# Minibinder variants against a YhcG PDDEXK nuclease domain-containing protein

The target was a bacterial YhcG PDDEXK nuclease domain-containing protein.

Target sequence: MRGSDERQGKAINNFQESLPNIQSDLAKEITKDPYNFDFISIREGYNEKELKDALMDNIQKFLLELGTGFAFVGREYRLVVGETEEFIDMLFYHIKLHCYVVIEVKISAFKPADIGQLGTYITSVNHILKEENDRPTIGLLICKTKDNILAKYASESSKEPIGISEYQLSKLLPDNFKGTLPSIEEIEEELK

Starting binder sequence: EPRIYTDKELRELFKKTMKEGKEEGFKPKELQLIQAAFDAYAKGELTNEQFAGQINKVYNAFR

Predicted structure:
Amino acid sequence: MRGSDERQGKAINNFQESLPNIQSDLAKEITKDPYNFDFISIREGYNEKELKDALMDNIQKFLLELGTGFAFVGREYRLVVGETEEFIDMLFYHIKLHCYVVIEVKISAFKPADIGQLGTYITSVNHILKEENDRPTIGLLICKTKDNILAKYASESSKEPIGISEYQLSKLLPDNFKGTLPSIEEIEEELK
Amino acid sequence: EPRIYTDKELRELFKKTMKEGKEEGFKPKELQLIQAAFDAYAKGELTNEQFAGQINKVYNAFR
Repeated sequence: MRGSDERQGKAINNFQESLPNIQSDLAKEITKDPYNFDFISIREGYNEKELKDALMDNIQKFLLELGTGFAFVGREYRLVVGETEEFIDMLFYHIKLHCYVVIEVKISAFKPADIGQLGTYITSVNHILKEENDRPTIGLLICKTKDNILAKYASESSKEPIGISEYQLSKLLPDNFKGTLPSIEEIEEELK
Repeated sequence: EPRIYTDKELRELFKKTMKEGKEEGFKPKELQLIQAAFDAYAKGELTNEQFAGQINKVYNAFR
């Protein structure tokens, strides 16, 4: 509980500049830096699909790490924008904040270009999914690493409300695994 | 005792909730989030227990 408080409110963000004051304060409070992904086990050389699949396989624990207001809406959530299809990595709704939350995960260091894709998703959700009683959509980019000064300057250049955080993942398997743990049947067979 | 909900049971519960929800005190947003959870479940993105857990999470958050 108190360890969570040290990470809470620490995401690099532009919420004060992009949201009304009350929503800005709440958005800051509900975002962490870093996010602890040690509830999954994954191979050392994992790619983005493997990480996102592992988070979804452990969605209950992922929701606990995100915080008590988050409700899952969808993954690879399809939006049709004009004649283009867009697929959001993970889409949530925050019940206390009364808005959608777009979450993108990157296995690389933060780059300012990452904000462009996220901002487009935020705008798309506001036009397609957001209803009158919903507050503005926010985005959360969770990267493997970031330069905090670069992330702050990049976030200040965005009109859309964006938080930028790192994840921590220390439970890695050697690369000779397929990136998944054995099934219960496989474990039971090995113990025989 | 862990209760394993069948697909049929969950679909019937969902239909009943959506049909009767306003009269049972469910908020419009609550029903919308339950619909989203069902859509994810129907696509195979959530298991039976994950869908049930999501419904409980939404219900408790609006109380």

All structures and changes in binding described here came from computation, and none was measured.

## Trial 1: Q32F and L33F

When Q32F and L33F were introduced into the starting binder, the initial reference, predicted binding was weakened. In binder helix 2, Q32 had hydrogen-bonded to target Y100 and E131, while L33 had rested against target Y93. The variant could not be placed reliably. Phenylalanine cannot make those hydrogen bonds, and two rings may have crowded the site, but the mutations' effects were not separated. Neither was kept.

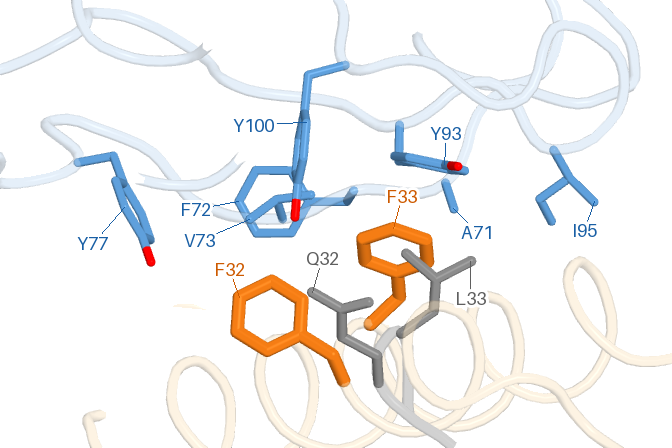
Q32F and L33F, with old side chains in gray, new ones in orange and target residues, including Y93 and Y100, in blue. The close-ups each come from a single predicted structure, whose polar contacts are dashed; the text counts only contacts that most of the models share.

## Trial 2: L33Y

In the modelled complex, the L33Y variant bound less favorably than the reference. Leucine had supplied a compact nonpolar contact with Y93 on a target strand, and tyrosine left the binder's placement uncertain. Together with the previous trial, this suggested that an aromatic ring fitted binder position 33 poorly. L33 stayed.

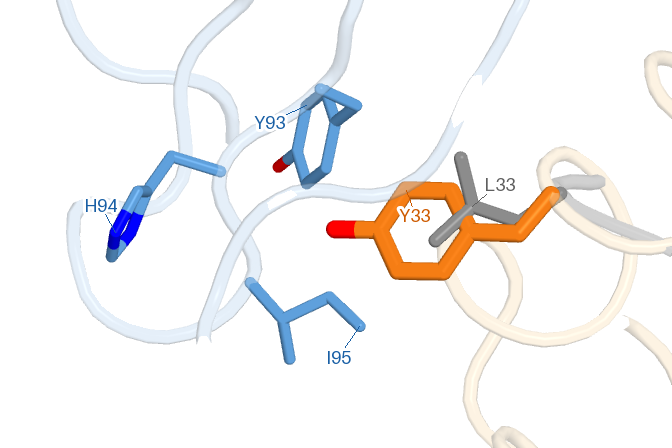
L33Y, laid onto the reference pose, with target Y93, H94 and I95.

## Trial 3: F62W

The interface after F62W was predicted to be less stable. F62, in binder helix 3, had only grazed I95 in a target loop. No dependable arrangement emerged for the tryptophan variant, so it was only an inference that the larger ring was hard to accommodate. The reference was unchanged.

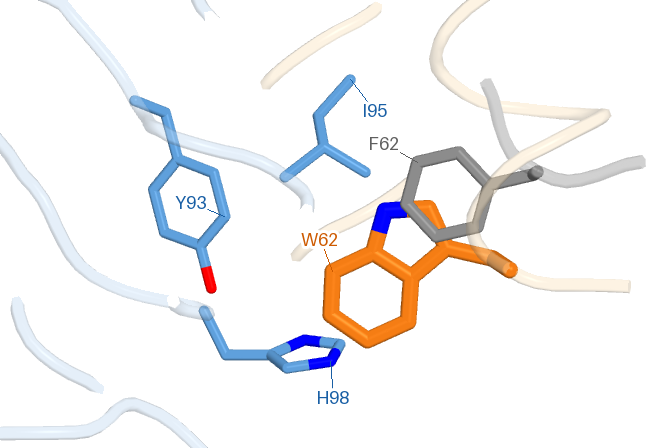
F62W with target Y93, I95 and H98.

## Trial 4: V58N

Once V58N was introduced, the computed interaction between binder and target weakened. V58, in binder helix 3, had made slight contact with target A71 and I95, whereas the asparagine's contacts could not be assigned. A polar amide may have been a poor match for these nonpolar neighbors, whose side chains offer no hydrogen bonds. The mutation was dropped.

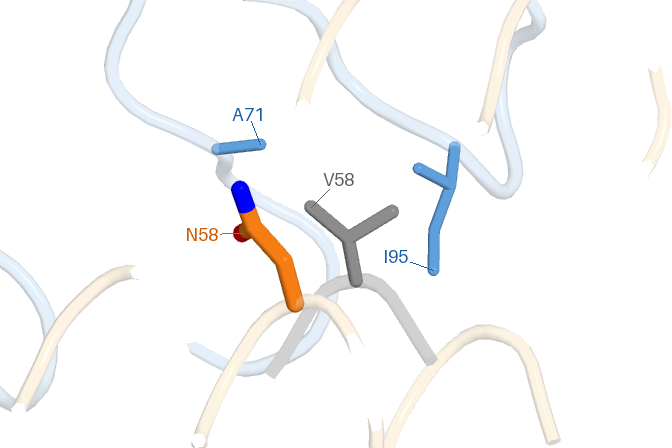
V58N with target A71 and I95.

## Trial 5: E49H

The E49H variant's predicted grip on the target was looser than the reference's. E49, in binder helix 3, had just brushed Q60 on a target helix, and the histidine variant gave no trustworthy model of the complex. So marginal a contact did not explain the loss. E49 was retained.

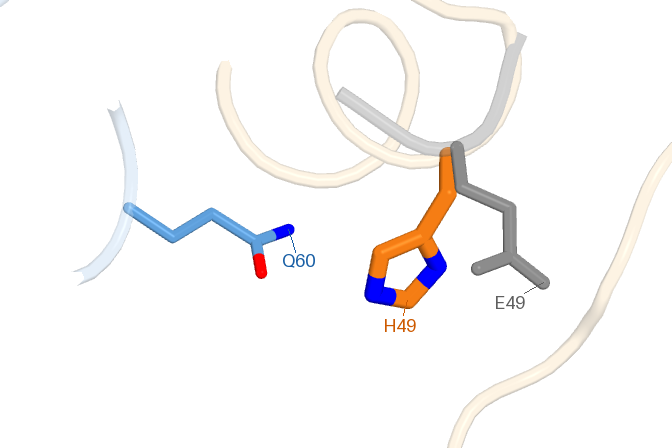
E49H with target Q60.

## Trial 6: K29H

With K29H, predicted binding went down. K29, in binder helix 2, had lain against target Y93 and formed a salt bridge with target D134. The variant's position on the target was unresolved. Histidine is shorter than lysine and mostly uncharged at neutral pH, so it probably could not replace that ion pair. The reference kept its lysine.

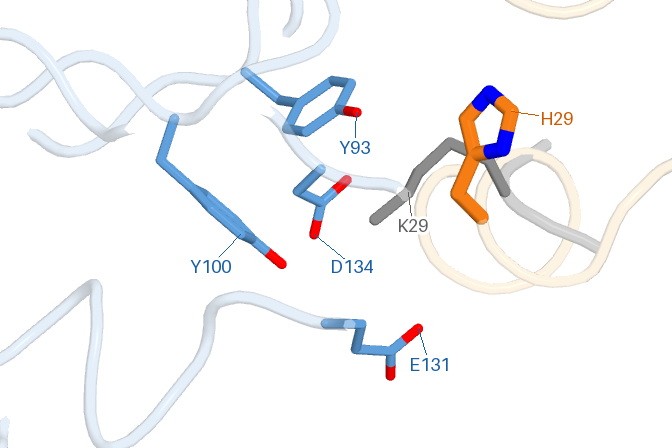
K29H, laid onto the reference pose, with target Y93, Y100, E131 and D134.

## Trial 7: A36F

When A36F was introduced into the reference, predicted binding was greatly improved. The alanine in binder helix 2 had contacted only target V73, while phenylalanine kept that contact and also reached target Y77 and Y100. The ring probably covered a nonpolar, aromatic patch on the target's strands that a methyl group had left open.

Elsewhere, binder K29 gained a salt bridge with target E131, and binder K57 gained a hydrogen bond to the backbone of target T68. Binder Q54 lost its packing against target A71. This variant became the reference.

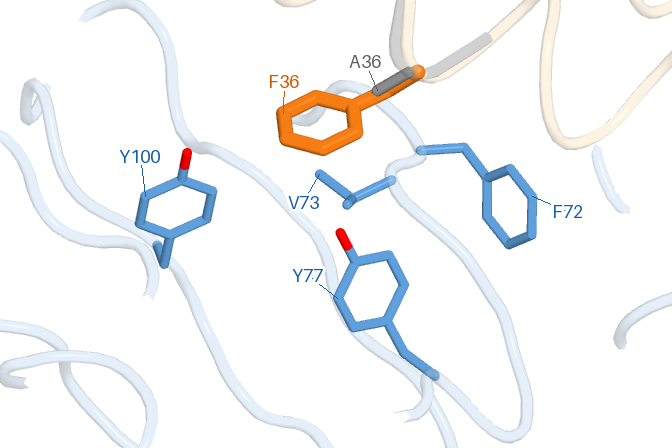
A36F with target F72, V73, Y77 and Y100.

## Trial 8: R3M and E45Q

In the modelled complex, the variant carrying R3M and E45Q bound more favorably than the reference. Both positions lay in binder loops, and neither arginine nor methionine at position 3 made lasting contact with the target. E45 had leaned against target R75; Q45 did the same and added a hydrogen bond to that residue's backbone.

Glutamine's amide can donate a hydrogen bond, which a charged glutamate cannot. That offered a possible explanation, although neither mutation was tested alone. Binder K29 lost its salt bridge with target E131, and binder K57 lost its packing against target F70. Both mutations were carried forward alongside A36F.

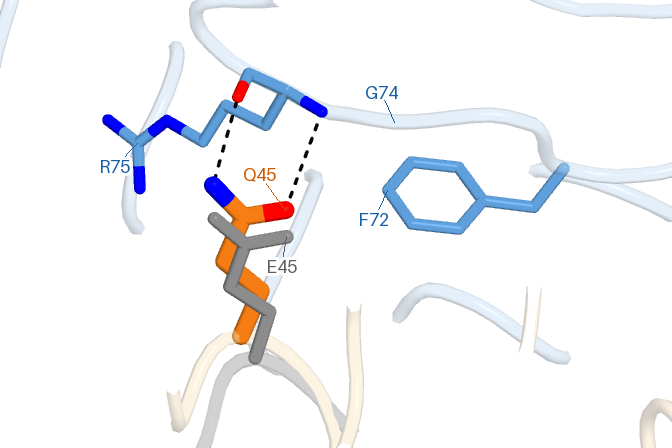
E45Q with target F72, G74 and R75.

## Trial 9: F62K

The interface after F62K was predicted to be far less stable. In this reference, binder F62 sat against target I95, but the lysine variant had no reliable placement. Putting a flexible, charged side chain in place of the ring probably spoiled a hydrophobic contact. F62 stayed.

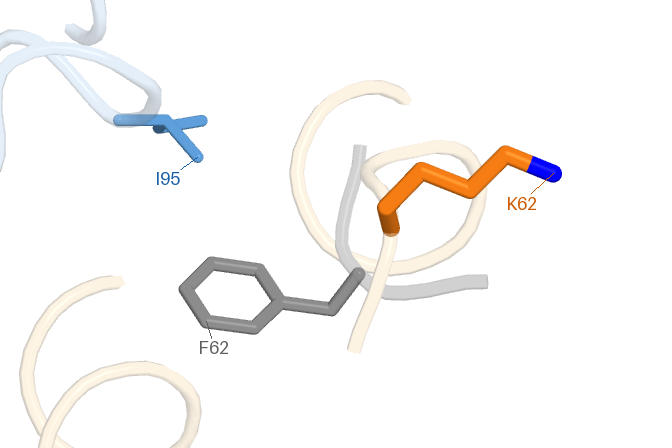
F62K with target I95.

## Trial 10: F36A

Once F36A was introduced, the computed interaction with the target weakened. Returning to alanine preserved the contact with target V73 but removed those with target Y77 and Y100. This supported the inference that the ring's reach to the tyrosines mattered, even with R3M and E45Q present. F36 was retained.

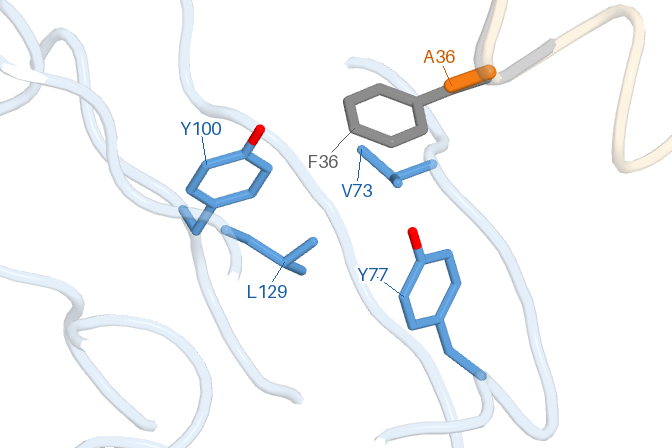
F36A with target V73, Y77, Y100 and L129.

## Trial 11: K29Y

The K29Y variant's predicted grip on the target was far looser than before. Lysine had combined packing against target Y93 with a salt bridge to target D134, and the tyrosine's contacts could not be established. As with histidine, a ring lacking a full positive charge seemed a poor substitute beside the target's acidic loop residues. The mutation was discarded.

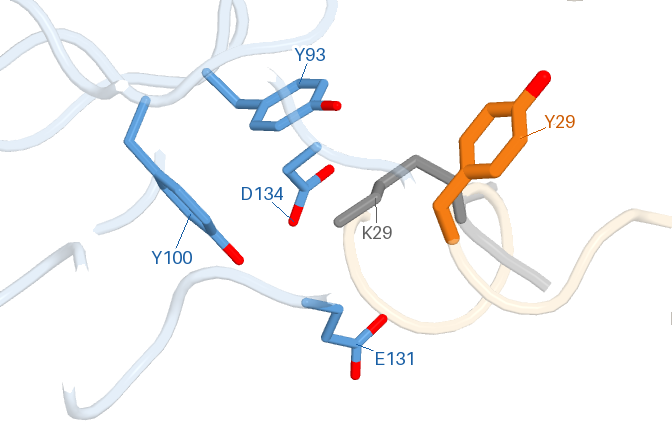
K29Y, laid onto the reference pose, with target Y93, Y100, E131 and D134.

## Trial 12: Q32Y

With Q32Y, predicted binding went down sharply. Binder Q32 had hydrogen-bonded to target Y100, and the variant yielded no convincing bound arrangement. Both variants with an aromatic residue here had now fared worse, which suggested that there was too little room for a rigid ring. Q32 stayed in the reference.

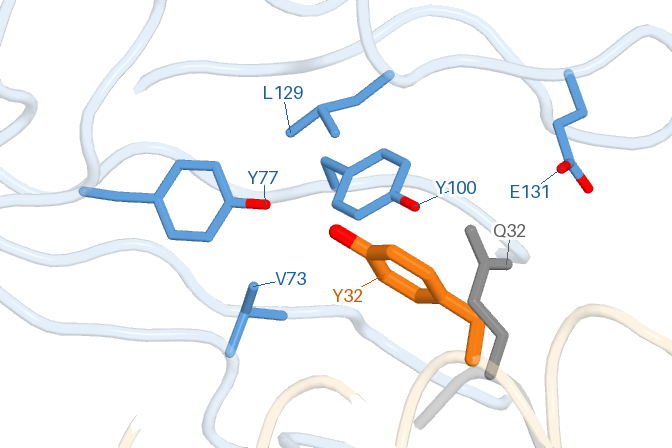
Q32Y, laid onto the reference pose, with target V73, Y77, Y100, L129 and E131.

## Trial 13: V58L

When V58L was introduced into the reference, predicted binding was improved. Leucine, like valine, only skimmed target A71, so its own contacts did not explain the gain. Elsewhere, binder K29 gained a hydrogen bond to target Y100 and recovered the salt bridge with target E131, while binder Q50 gained a hydrogen bond to the backbone of target M56. Binder Q32 lost its hydrogen bond to target Y100, and binder F36 lost its packing against target Y77.

The larger nonpolar side chain may have altered how the binder's helices settled on the target. V58L was carried into the new reference.

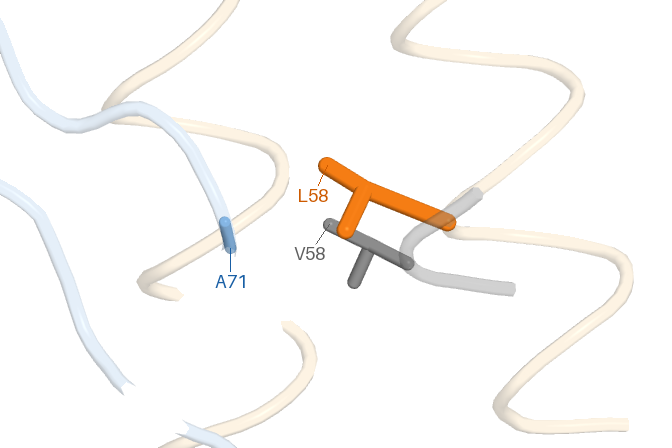
V58L with target A71.

## Trial 14: K29N and K57I

In the modelled complex, the variant carrying K29N and K57I bound far less favorably than the reference. Binder K29 had engaged target Y93 by packing, Y100 by a hydrogen bond, and E131 and D134 by salt bridges. N29 instead hydrogen-bonded to target Y93 and N133 and rested against the latter. In binder helix 3, K57 had lightly touched target L63 and F70, whereas I57 held no persistent contact.

Binder Q54 gained packing and a backbone hydrogen bond at target F72, while binder Q50 lost its bond to the backbone of target D57. Losing the salt bridges was a plausible cause, consistent with the other K29 variants, but K57I may also have contributed. Neither mutation was kept.

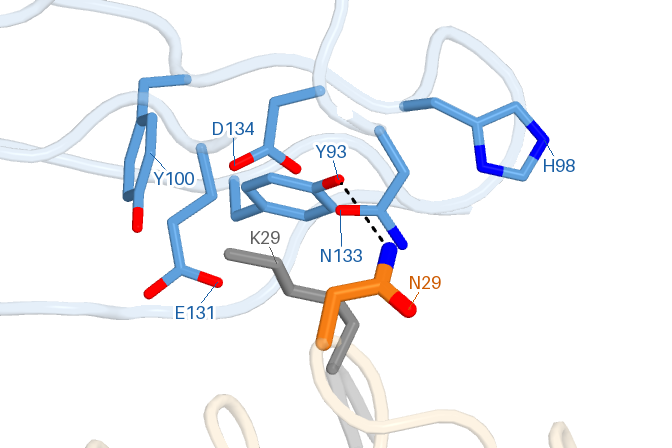
K29N with target Y93, H98, Y100, E131, N133 and D134.

## Trial 15: K57S and F62Y

The interface after K57S and F62Y was predicted to be less stable. Serine gave up the lysine's faint contacts with target L63 and F70, while tyrosine lay against target I95 as phenylalanine had. Binder Q50 also lost its hydrogen bond to the backbone of target M56. The shorter side chain, the added hydroxyl near a nonpolar partner, or both could have been responsible. The reference was unchanged.

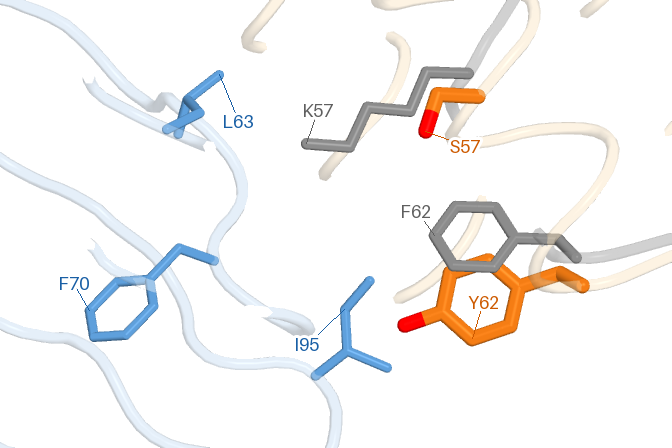
K57S and F62Y with target L63, F70 and I95.

## The highest-ranked design

The best variant was that of trial 13, which carried R3M, A36F, E45Q and V58L. It was predicted to bind far better than the starting binder, and its interface was modelled with confidence.

Final binder sequence: EPMIYTDKELRELFKKTMKEGKEEGFKPKELQLIQFAFDAYAKGQLTNEQFAGQINKLYNAFR

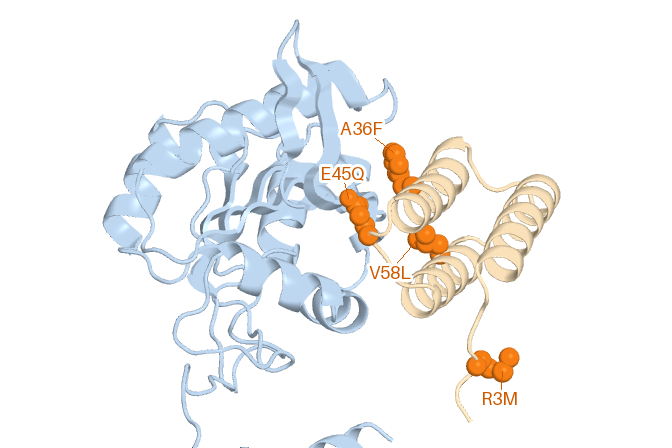
The final complex, with the target in pale blue, the binder in pale orange and the side chains changed by R3M, A36F, E45Q and V58L as orange spheres.

## What the predictions favored

The clearest preferences lay in binder helix 2. Position 36 favored phenylalanine over alanine, with the ring covering target V73 and Y100. Position 29 favored a long, positively charged lysine that could lie along target Y93 and reach target E131 and D134. Binder L33 added an aliphatic contact with target Y93.

In binder helix 3, the predictions favored phenylalanine at position 62, against target I95, and a nonpolar leucine at position 58. Glutamine at binder loop position 45 bonded to the backbone of target R75, although its benefit was seen only together with R3M. Binder A40 and L46 against target F72, and binder Q50 against target M56, D57 and I59, completed the interface but were never varied.

On the binder, the predictions argued against replacing K29 with a neutral residue, placing aromatic rings at 32 or 33, shrinking F36 to alanine, or putting histidine at 49, asparagine at 58, or tryptophan or lysine at 62. Added bulk was favored only selectively, most clearly where a small side chain had fallen short of the target's aromatic patch.